An antibody Fv against an arthropod FERM domain-containing protein

The target is a FERM domain-containing protein from an arthropod, shown here as a single stretch of chain.

Target sequence: MSPEESKVNFLKVIFKWATFGSAFFEVKQTTDPNFPEELLIAINKHGVSLIDPSSKDILVTHPFTRISNWSSGNTYFHMTIGNLVRGNKLLCETPLGYKMDDLLTSYISLMLSNMNKQRTIRVKQ

The binder is an antibody Fv, a heavy and a light variable domain. Residues are numbered sequentially along each chain shown, not by an antibody scheme.

Starting design: VH: QVQLQQSGTELKKPGASVKISCKATGYTYKNNWFEWIKQRPGHGLEWIGEIYIDYGYINYNENFKGKATFTANTSSNTVYMQLSSLTSEDSAVYYCARPGPRIRLGYWGQGTLVTVSA VL: DIVMTQSQKFMSTSVGDRVSVTCKASQNVFKLLAWYQEKPGQSPKTLIYSASSRHSGVPDRFTGSASGTDFTLTITNVQSEDLAEYFCQQQLETPYTFGGGTKLEIK

Predicted starting complex, target first:
Amino acid sequence: MSPEESKVNFLKVIFKWATFGSAFFEVKQTTDPNFPEELLIAINKHGVSLIDPSSKDILVTHPFTRISNWSSGNTYFHMTIGNLVRGNKLLCETPLGYKMDDLLTSYISLMLSNMNKQRTIRVKQ
Amino acid sequence: QVQLQQSGTELKKPGASVKISCKATGYTYKNNWFEWIKQRPGHGLEWIGEIYIDYGYINYNENFKGKATFTANTSSNTVYMQLSSLTSEDSAVYYCARPGPRIRLGYWGQGTLVTVSA
Amino acid sequence: DIVMTQSQKFMSTSVGDRVSVTCKASQNVFKLLAWYQEKPGQSPKTLIYSASSRHSGVPDRFTGSASGTDFTLTITNVQSEDLAEYFCQQQLETPYTFGGGTKLEIK
């Protein structure tokens, strides 16, 4: 699904689709000023969505191909969006950093596996 | 009251360098980004880059890589931008800015005029 | 880099009018777009963040809206103090590029 959404009705449909089957994480962050300090993060097969928890607006959805780095600890989850060096850094305070890391790692691994299968099929055809 | 105080007007010859400072006072939002913006007459605004003081993350606009260099003094909430190998195209007003909540360029410095002429 | 295009470089209007300043992004930037006002002799200031949210102290007559990659700053009941240059900026990814600006002249 293209993230090119331009109408209120289309956004309502895309919100439900974008969050279907998501794990949701309430985090705190101050590293990206474009987003509220209390931020809702949804992780699903489509990517990572940053959501305003008060309005439930999806502010951005990053496909996994745009996530260049991530790390976690007991009190945090960190990711870089875009270029590995110049990309936007998001440092989140959360007790669930390892769970976010495991889930993101799982989805990215699945994405890479599916891309390899598709490439193999195309070569044989 | 939040204030971003920039260093004063600079008159330079081609080939020289200049170092512009920006000091934040009264800033209470928990965000360590400083942003740099260039404004040439007739050319609008151009994002130069940003530095996150404490961690030292730096992002440059590719157009300014090698031209601009950011440094910081974290203890004084002061950042610096050095412009090297000045040409007439570097003549501009340079702004620093800092975020407010939800607003990346929430607070702006007064601007520093740099004039490069033979 | 994401290119932000403000196709109208100069606009002229009268007090009391409604005017719209447009900005087009070269790709989807979601709601991560800001509008700035730069009055003569002053530093720029933010009017709109997140495409449609007014910054504190900005009058109701300033409204931001979006349709896909097309963004609009609408000023209703234009006042003489609205004489300024208006810039859009995408804030999705670095470099955080600006539009070329639109100078609004008030007759």

The starting design sits on a surface of mixed character. A target loop from T30 to P36 runs beneath both chains, with strand residues such as V60, K89 and L91 and the basic R66 and R86 around it. In the model, heavy K30, N31 and W33 hydrogen-bond to T30 and T31. Heavy R102 and R104 reach the loop from CDR-H3, each also pairing with a target acid, D52 and D32 respectively. On the light side, F30 and L32 pack on nonpolar surface, Q91 and Y96 hydrogen-bond to N34 and N88, and E93 pairs with R66.

Every structure and every outcome described here is computed; nobody has made these proteins or measured their binding. Each round applies one or two swaps to the best design so far, and a round's swaps are kept only if predicted binding improves.

The first round pairs heavy R102T with light Y96E. R102 bonds to P33 through its backbone and to the backbone of N34 through its side chain, packs on F35 and P36, and forms a salt bridge with D52. Y96, in CDR-L3, hydrogen-bonds to N88. Predicted binding is much weaker, and neither swap is kept. The model no longer settles on a reliable arrangement, so new contacts cannot be read. Threonine is too short and uncharged to replace arginine fully, but the round cannot separate the two changes.

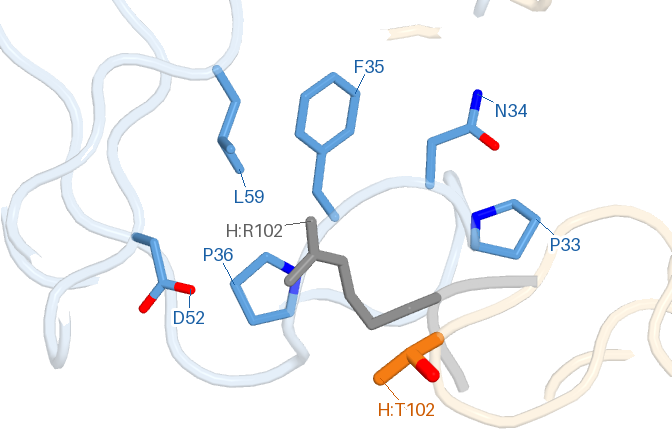
Heavy R102T laid onto the earlier design's pose, with the old side chain gray, the new one orange and target residues P33, N34, F35, P36, D52 and L59 blue. In every panel, a dashed line is a polar contact in that particular model; the text counts only contacts that most of the models share.

The next round tests light Y96S alone, at the tyrosine that bonds to N88. This swap is expected to reduce affinity greatly, and it is dropped. Again no dependable arrangement emerges. Serine keeps a hydroxyl but loses the aromatic ring, so the ring's bulk probably matters here.

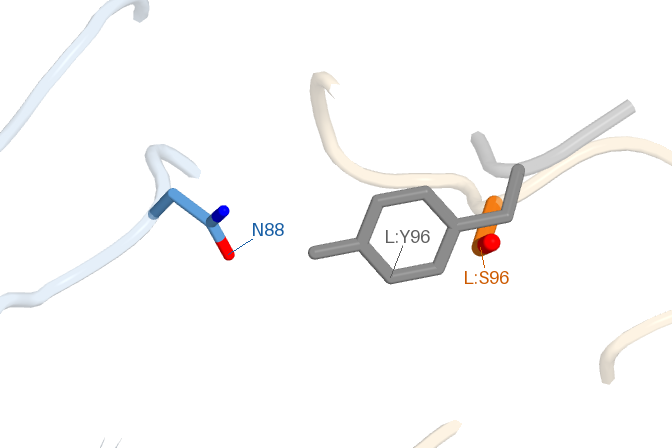
Light Y96S beside target residue N88.

Heavy Y57W changes one aromatic residue for a larger one in CDR-H2, where Y57 packs on K89. Predicted binding is stronger, and W57 joins the best design so far. The tryptophan still covers K89 and now reaches T31 as well, so its larger surface is a likely reason.

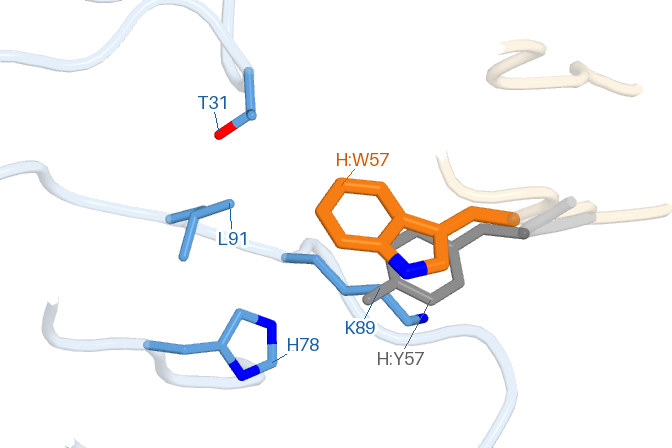
Heavy Y57W near target residues T31, H78, K89 and L91.

Now heavy Y55R and heavy R102S are made together. Y55 packs on L91 from CDR-H2, while R102 holds its bonds to P33 and N34, its packing and its salt bridge with D52. The pair is predicted to bind more weakly and is set aside. R55 hardly meets L91, and S102 has only slight contact with the loop, although W33, I103 and R104 pick up contacts with P33 or N34. The loss of arginine's length and charge at 102 may outweigh those gains, but the share of each swap is unknown.

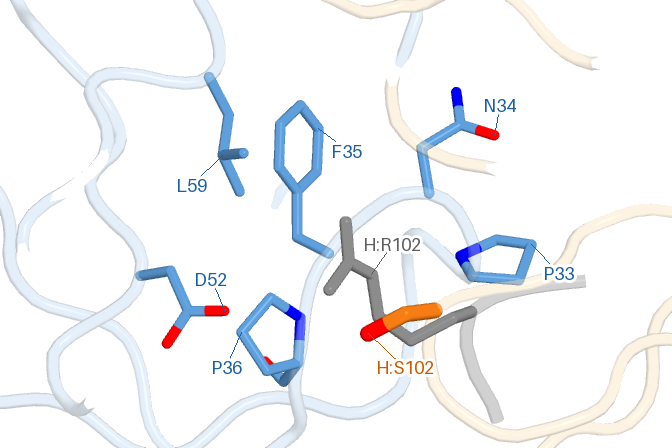
Heavy R102S near target residues P33, N34, F35, P36, D52 and L59.

Heavy Y29W and light F30I come next. Y29 makes only slight contact with T30 and P33; F30, in CDR-L1, packs on V60 and T61. Together they are expected to reduce affinity, and the best design so far stands. W29 has no lasting contact, and I30 keeps V60 but not T61. Salt bridges from heavy R102 to D52 and light K31 to D57 also disappear. Isoleucine's smaller, non-aromatic side chain may cover less surface, though the round does not isolate it.

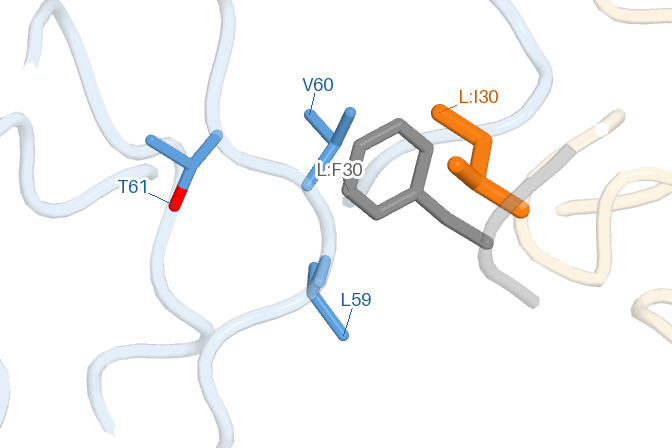
Light F30I near target residues L59, V60 and T61.

Two neighbors in CDR-L3 change in this round: light Q91T and light E93D. Q91 bonds to N34 through its backbone, and E93 forms a salt bridge with R66. Predicted binding is stronger, and both swaps are carried forward. T91 keeps the backbone bond and adds a second hydrogen bond to N34, while D93 preserves the salt bridge. The added bond may help, even though light K31 loses its salt bridge with D57; the credit cannot be divided.

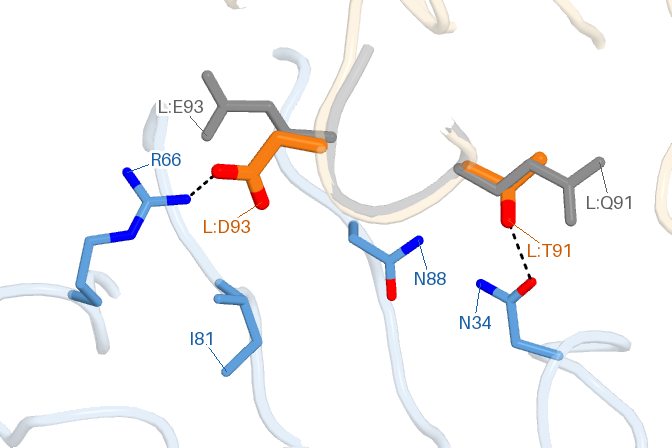
Light Q91T and E93D near target residues N34, R66, I81 and N88.

Heavy K30S is then combined with light Y96D. K30 packs on T30 and bonds to it through its backbone, while Y96 makes its bond to N88. The computed result is much weaker binding, so both original residues stay. With no trustworthy arrangement, the contacts explain nothing directly. The loss of the ring at 96 is a plausible cause, but the effect of K30S remains unknown.

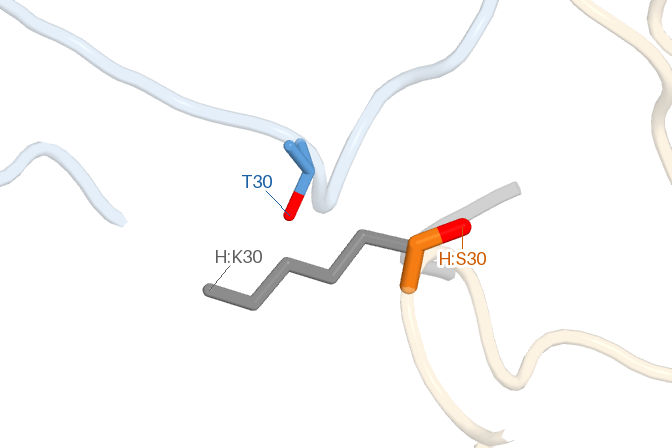
Heavy K30S laid onto the earlier design's pose, near target residue T30.

Next, heavy Y52A accompanies heavy R102W. Y52 packs on T31. R102 still bonds to P33 and N34 and packs on F35 and P36, but in the current model it no longer pairs with D52. Affinity is expected to fall, and the pair is rejected. A52 loses its contact. W102 keeps the backbone bond to P33 and packs on P36, D52 and L59, yet gives up the bond to N34. Bulk at 102 seems a poor substitute for arginine's polar reach, although Y52A may contribute.

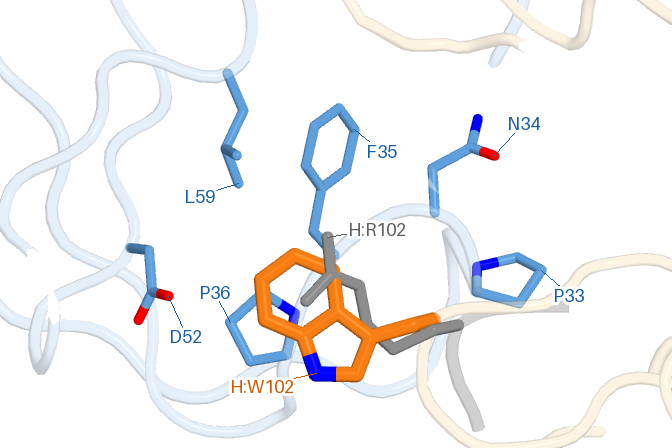
Heavy R102W near target residues P33, N34, F35, P36, D52 and L59.

Light P95W places a large aromatic residue in CDR-L3, where P95 has no lasting target contact. Predicted binding is weaker, and P95 remains. W95 does pack on R86, as does T94, but heavy K30 loses its backbone bond to T30. The contacts do not clearly explain the result; the added bulk may cost more than it gains.

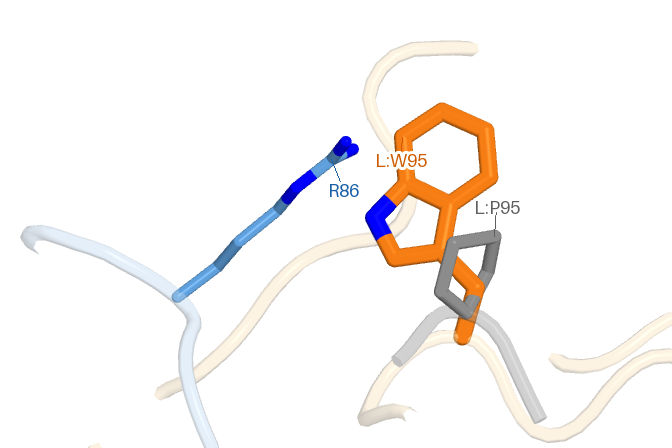
Light P95W near target residue R86.

A single swap, heavy R102I, tests a purely nonpolar side chain where R102 bonds to P33 and N34 and packs on F35 and P36. It is predicted to weaken binding greatly and is not kept. I102 still packs on F35 and P36, but both of the arginine's hydrogen bonds are gone. Nearby residues find new contacts with T30 and P33, apparently without making up the loss. Greasy packing alone seems insufficient here.

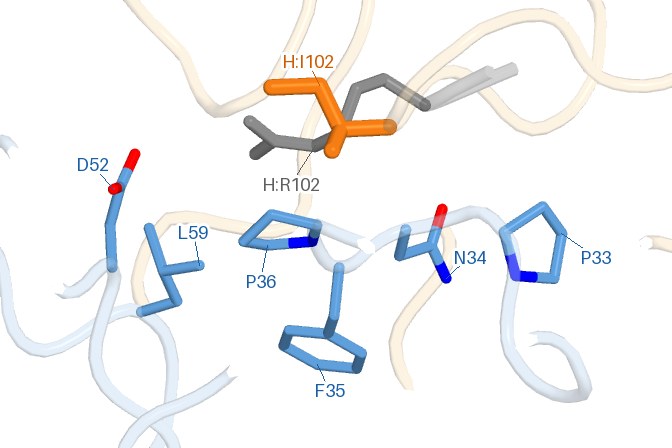
Heavy R102I near target residues P33, N34, F35, P36, D52 and L59.

Heavy W57Y restores the starting residue while light F30E puts an acid in CDR-L1. W57 now packs on T31, H78, K89 and L91, and F30 on V60 and T61. The combination is expected to reduce affinity, so W57 and F30 are retained. Y57 touches only K89, and E30 only V60. A smaller ring at one site and a charge beside valine at the other are both plausible causes.

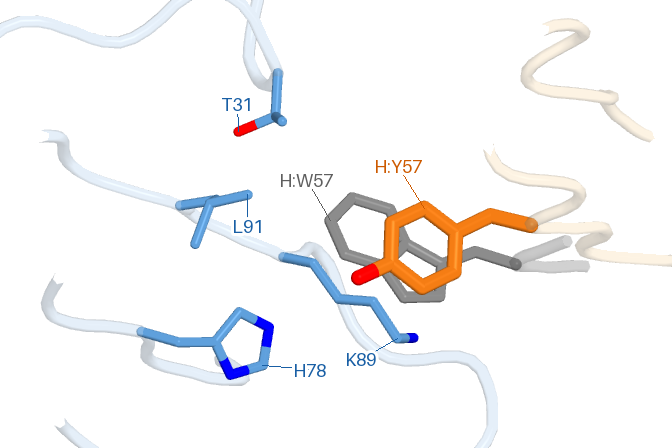
Heavy W57Y near target residues T31, H78, K89 and L91.

The same tryptophan changes again in heavy W57T, alongside heavy R102N. W57 has its four packing partners, and R102 its bonds to P33 and N34 and its packing on F35 and P36. Predicted binding is much weaker, and neither swap survives. T57 has no lasting contact; N102 keeps the P33 backbone bond and packs on P36 only. Heavy Y52 and Y55 also lose their packing on T31 and L91. Both new side chains are smaller, which probably leaves surface uncovered.

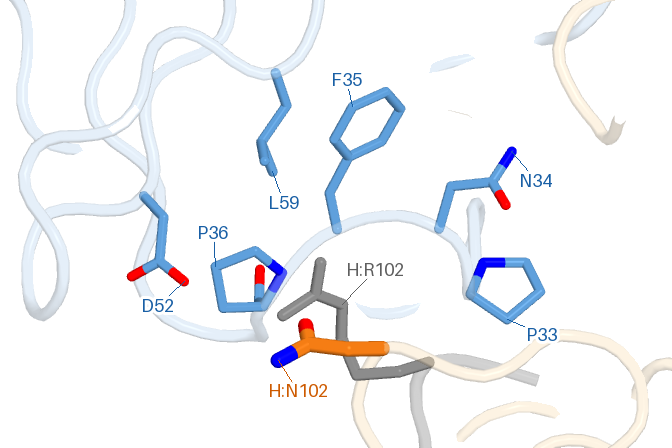
Heavy R102N near target residues P33, N34, F35, P36, D52 and L59.

Heavy N59G and light F30Y form the next pair. N59 packs on R86 from CDR-H2, and F30 packs on V60 and T61. This time predicted binding is stronger, and both enter the best design so far. G59 hardly meets R86, but Y30 stays packed on V60 and its side chain bonds to the backbone of T61. Heavy W33 also gains packing on K89, and light T94 on R86. Tyrosine keeps the ring and adds a hydroxyl, a likely benefit, though N59G could share the credit.

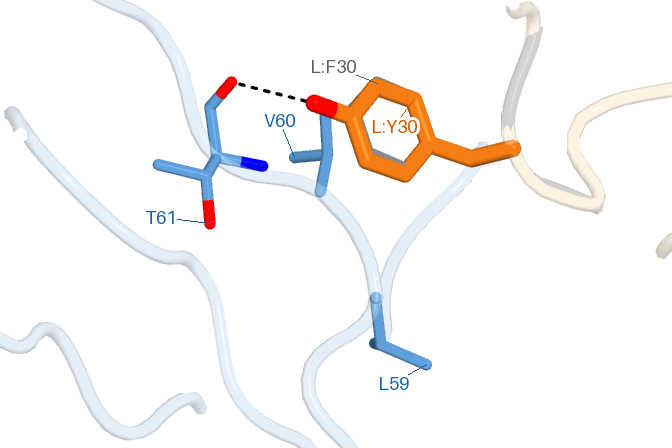
Light F30Y near target residues L59, V60 and T61.

Heavy R102G removes a whole side chain, while light D93E restores the longer acid. R102 bonds to P33 and N34 and packs on N34, F35 and P36; D93 pairs with R66. The computed binding is weaker, and the best design so far is unchanged. G102 keeps only its backbone bond to P33, whereas E93 retains the salt bridge. Heavy K30 gains a salt bridge with E37, but W33 loses K89. The missing arginine side chain is the likelier cause, though not a proven one.

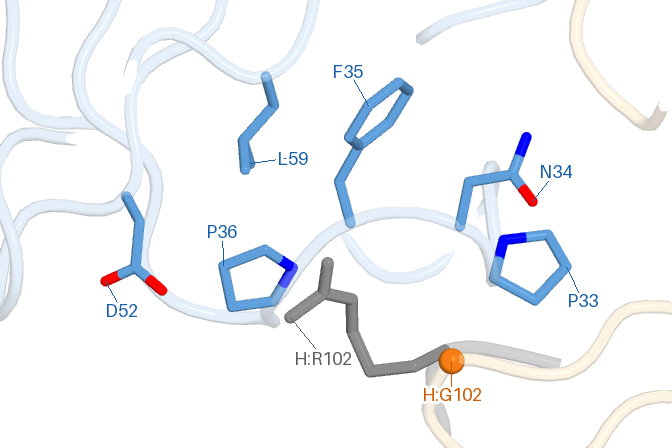
Heavy R102G near target residues P33, N34, F35, P36, D52 and L59.

Light T91R puts a long, charged side chain where T91 makes two hydrogen bonds to N34. This single swap is expected to reduce affinity greatly, and T91 stays. The model finds no reliable arrangement, so the new contacts are unknown. Arginine's size and charge may not suit a position filled by compact threonine.

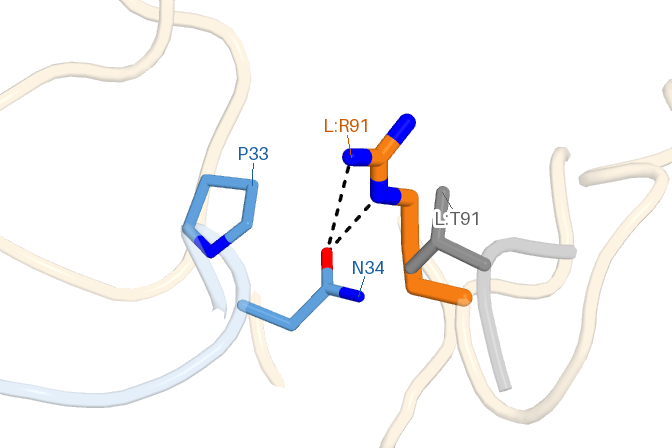
Light T91R near target residues P33 and N34.

Light L32A trims the leucine in CDR-L1 that packs on N34 and F35. Predicted binding is weaker, and L32 is kept. A32 only grazes N34. Light D1 gains a salt bridge with R86, while T94 loses its hydrogen bond there. The simplest reading is that alanine is too small to cover the loop.

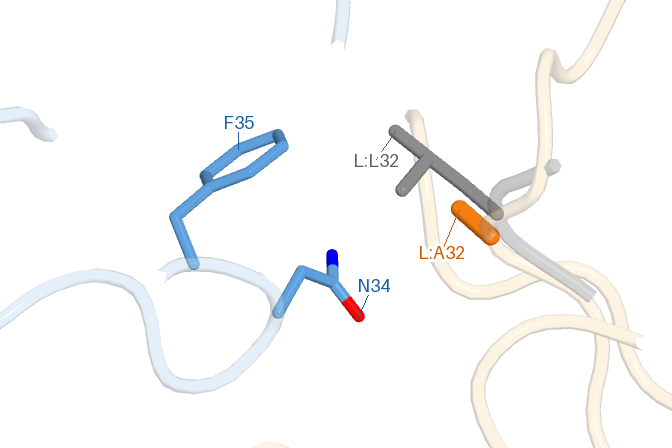
Light L32A near target residues N34 and F35.

Heavy N31D is joined by a second look at light P95W. N31's side chain bonds to the backbone of T30, and P95 only grazes R86. Much weaker binding is predicted, and both swaps are discarded. D31 barely meets T30; W95 again packs on R86, but K30, W33 and T94 each lose a contact. A negative charge may suit position 31 poorly, though P95W clouds the reading.

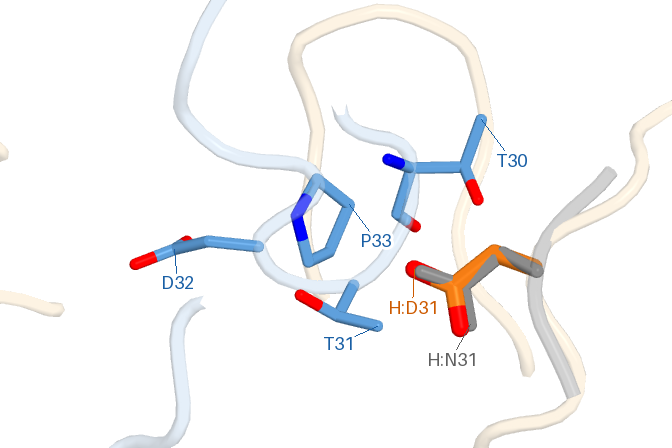
Heavy N31D near target residues T30, T31, D32 and P33.

The overall best is therefore the design that carries heavy W57 and G59 with light Y30, T91 and D93. Its predicted binding is far stronger than that of the starting design, and its modelled interface is confident.

Final design: VH: QVQLQQSGTELKKPGASVKISCKATGYTYKNNWFEWIKQRPGHGLEWIGEIYIDYGWIGYNENFKGKATFTANTSSNTVYMQLSSLTSEDSAVYYCARPGPRIRLGYWGQGTLVTVSA VL: DIVMTQSQKFMSTSVGDRVSVTCKASQNVYKLLAWYQEKPGQSPKTLIYSASSRHSGVPDRFTGSASGTDFTLTITNVQSEDLAEYFCQQTLDTPYTFGGGTKLEIK

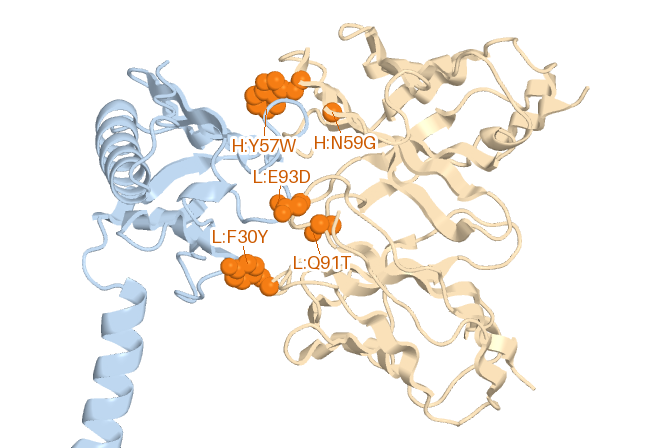
The whole final complex, with the target pale blue, the binder pale orange and the side chains that differ from the start shown as orange spheres.

For this target, the predictions favor a binder that grips the T30 to P36 loop from both chains. Heavy 102 wants arginine, which combines polar bonds with packing; no replacement tried there improves the prediction, and isoleucine fails on its own. Heavy 57 favors a broad aromatic side chain, with tryptophan ahead of tyrosine. Light 96 favors tyrosine: serine alone is heavily penalized, and both acids fail in paired rounds.

Light 32 needs a nonpolar side chain larger than alanine. Light 30 appears to favor an aromatic ring, perhaps with a hydroxyl, but every test there came with another swap. Light 91 suits a small polar residue and not arginine, while light 93 should keep an acid facing R66; whether aspartate beats glutamate is unsettled. Heavy 31 probably favors neutral asparagine. Tryptophan at light 95 is best avoided, since a new contact with R86 does not rescue the prediction. The roles of heavy 30, 52, 55 and 59 remain open, because each changed only alongside another residue.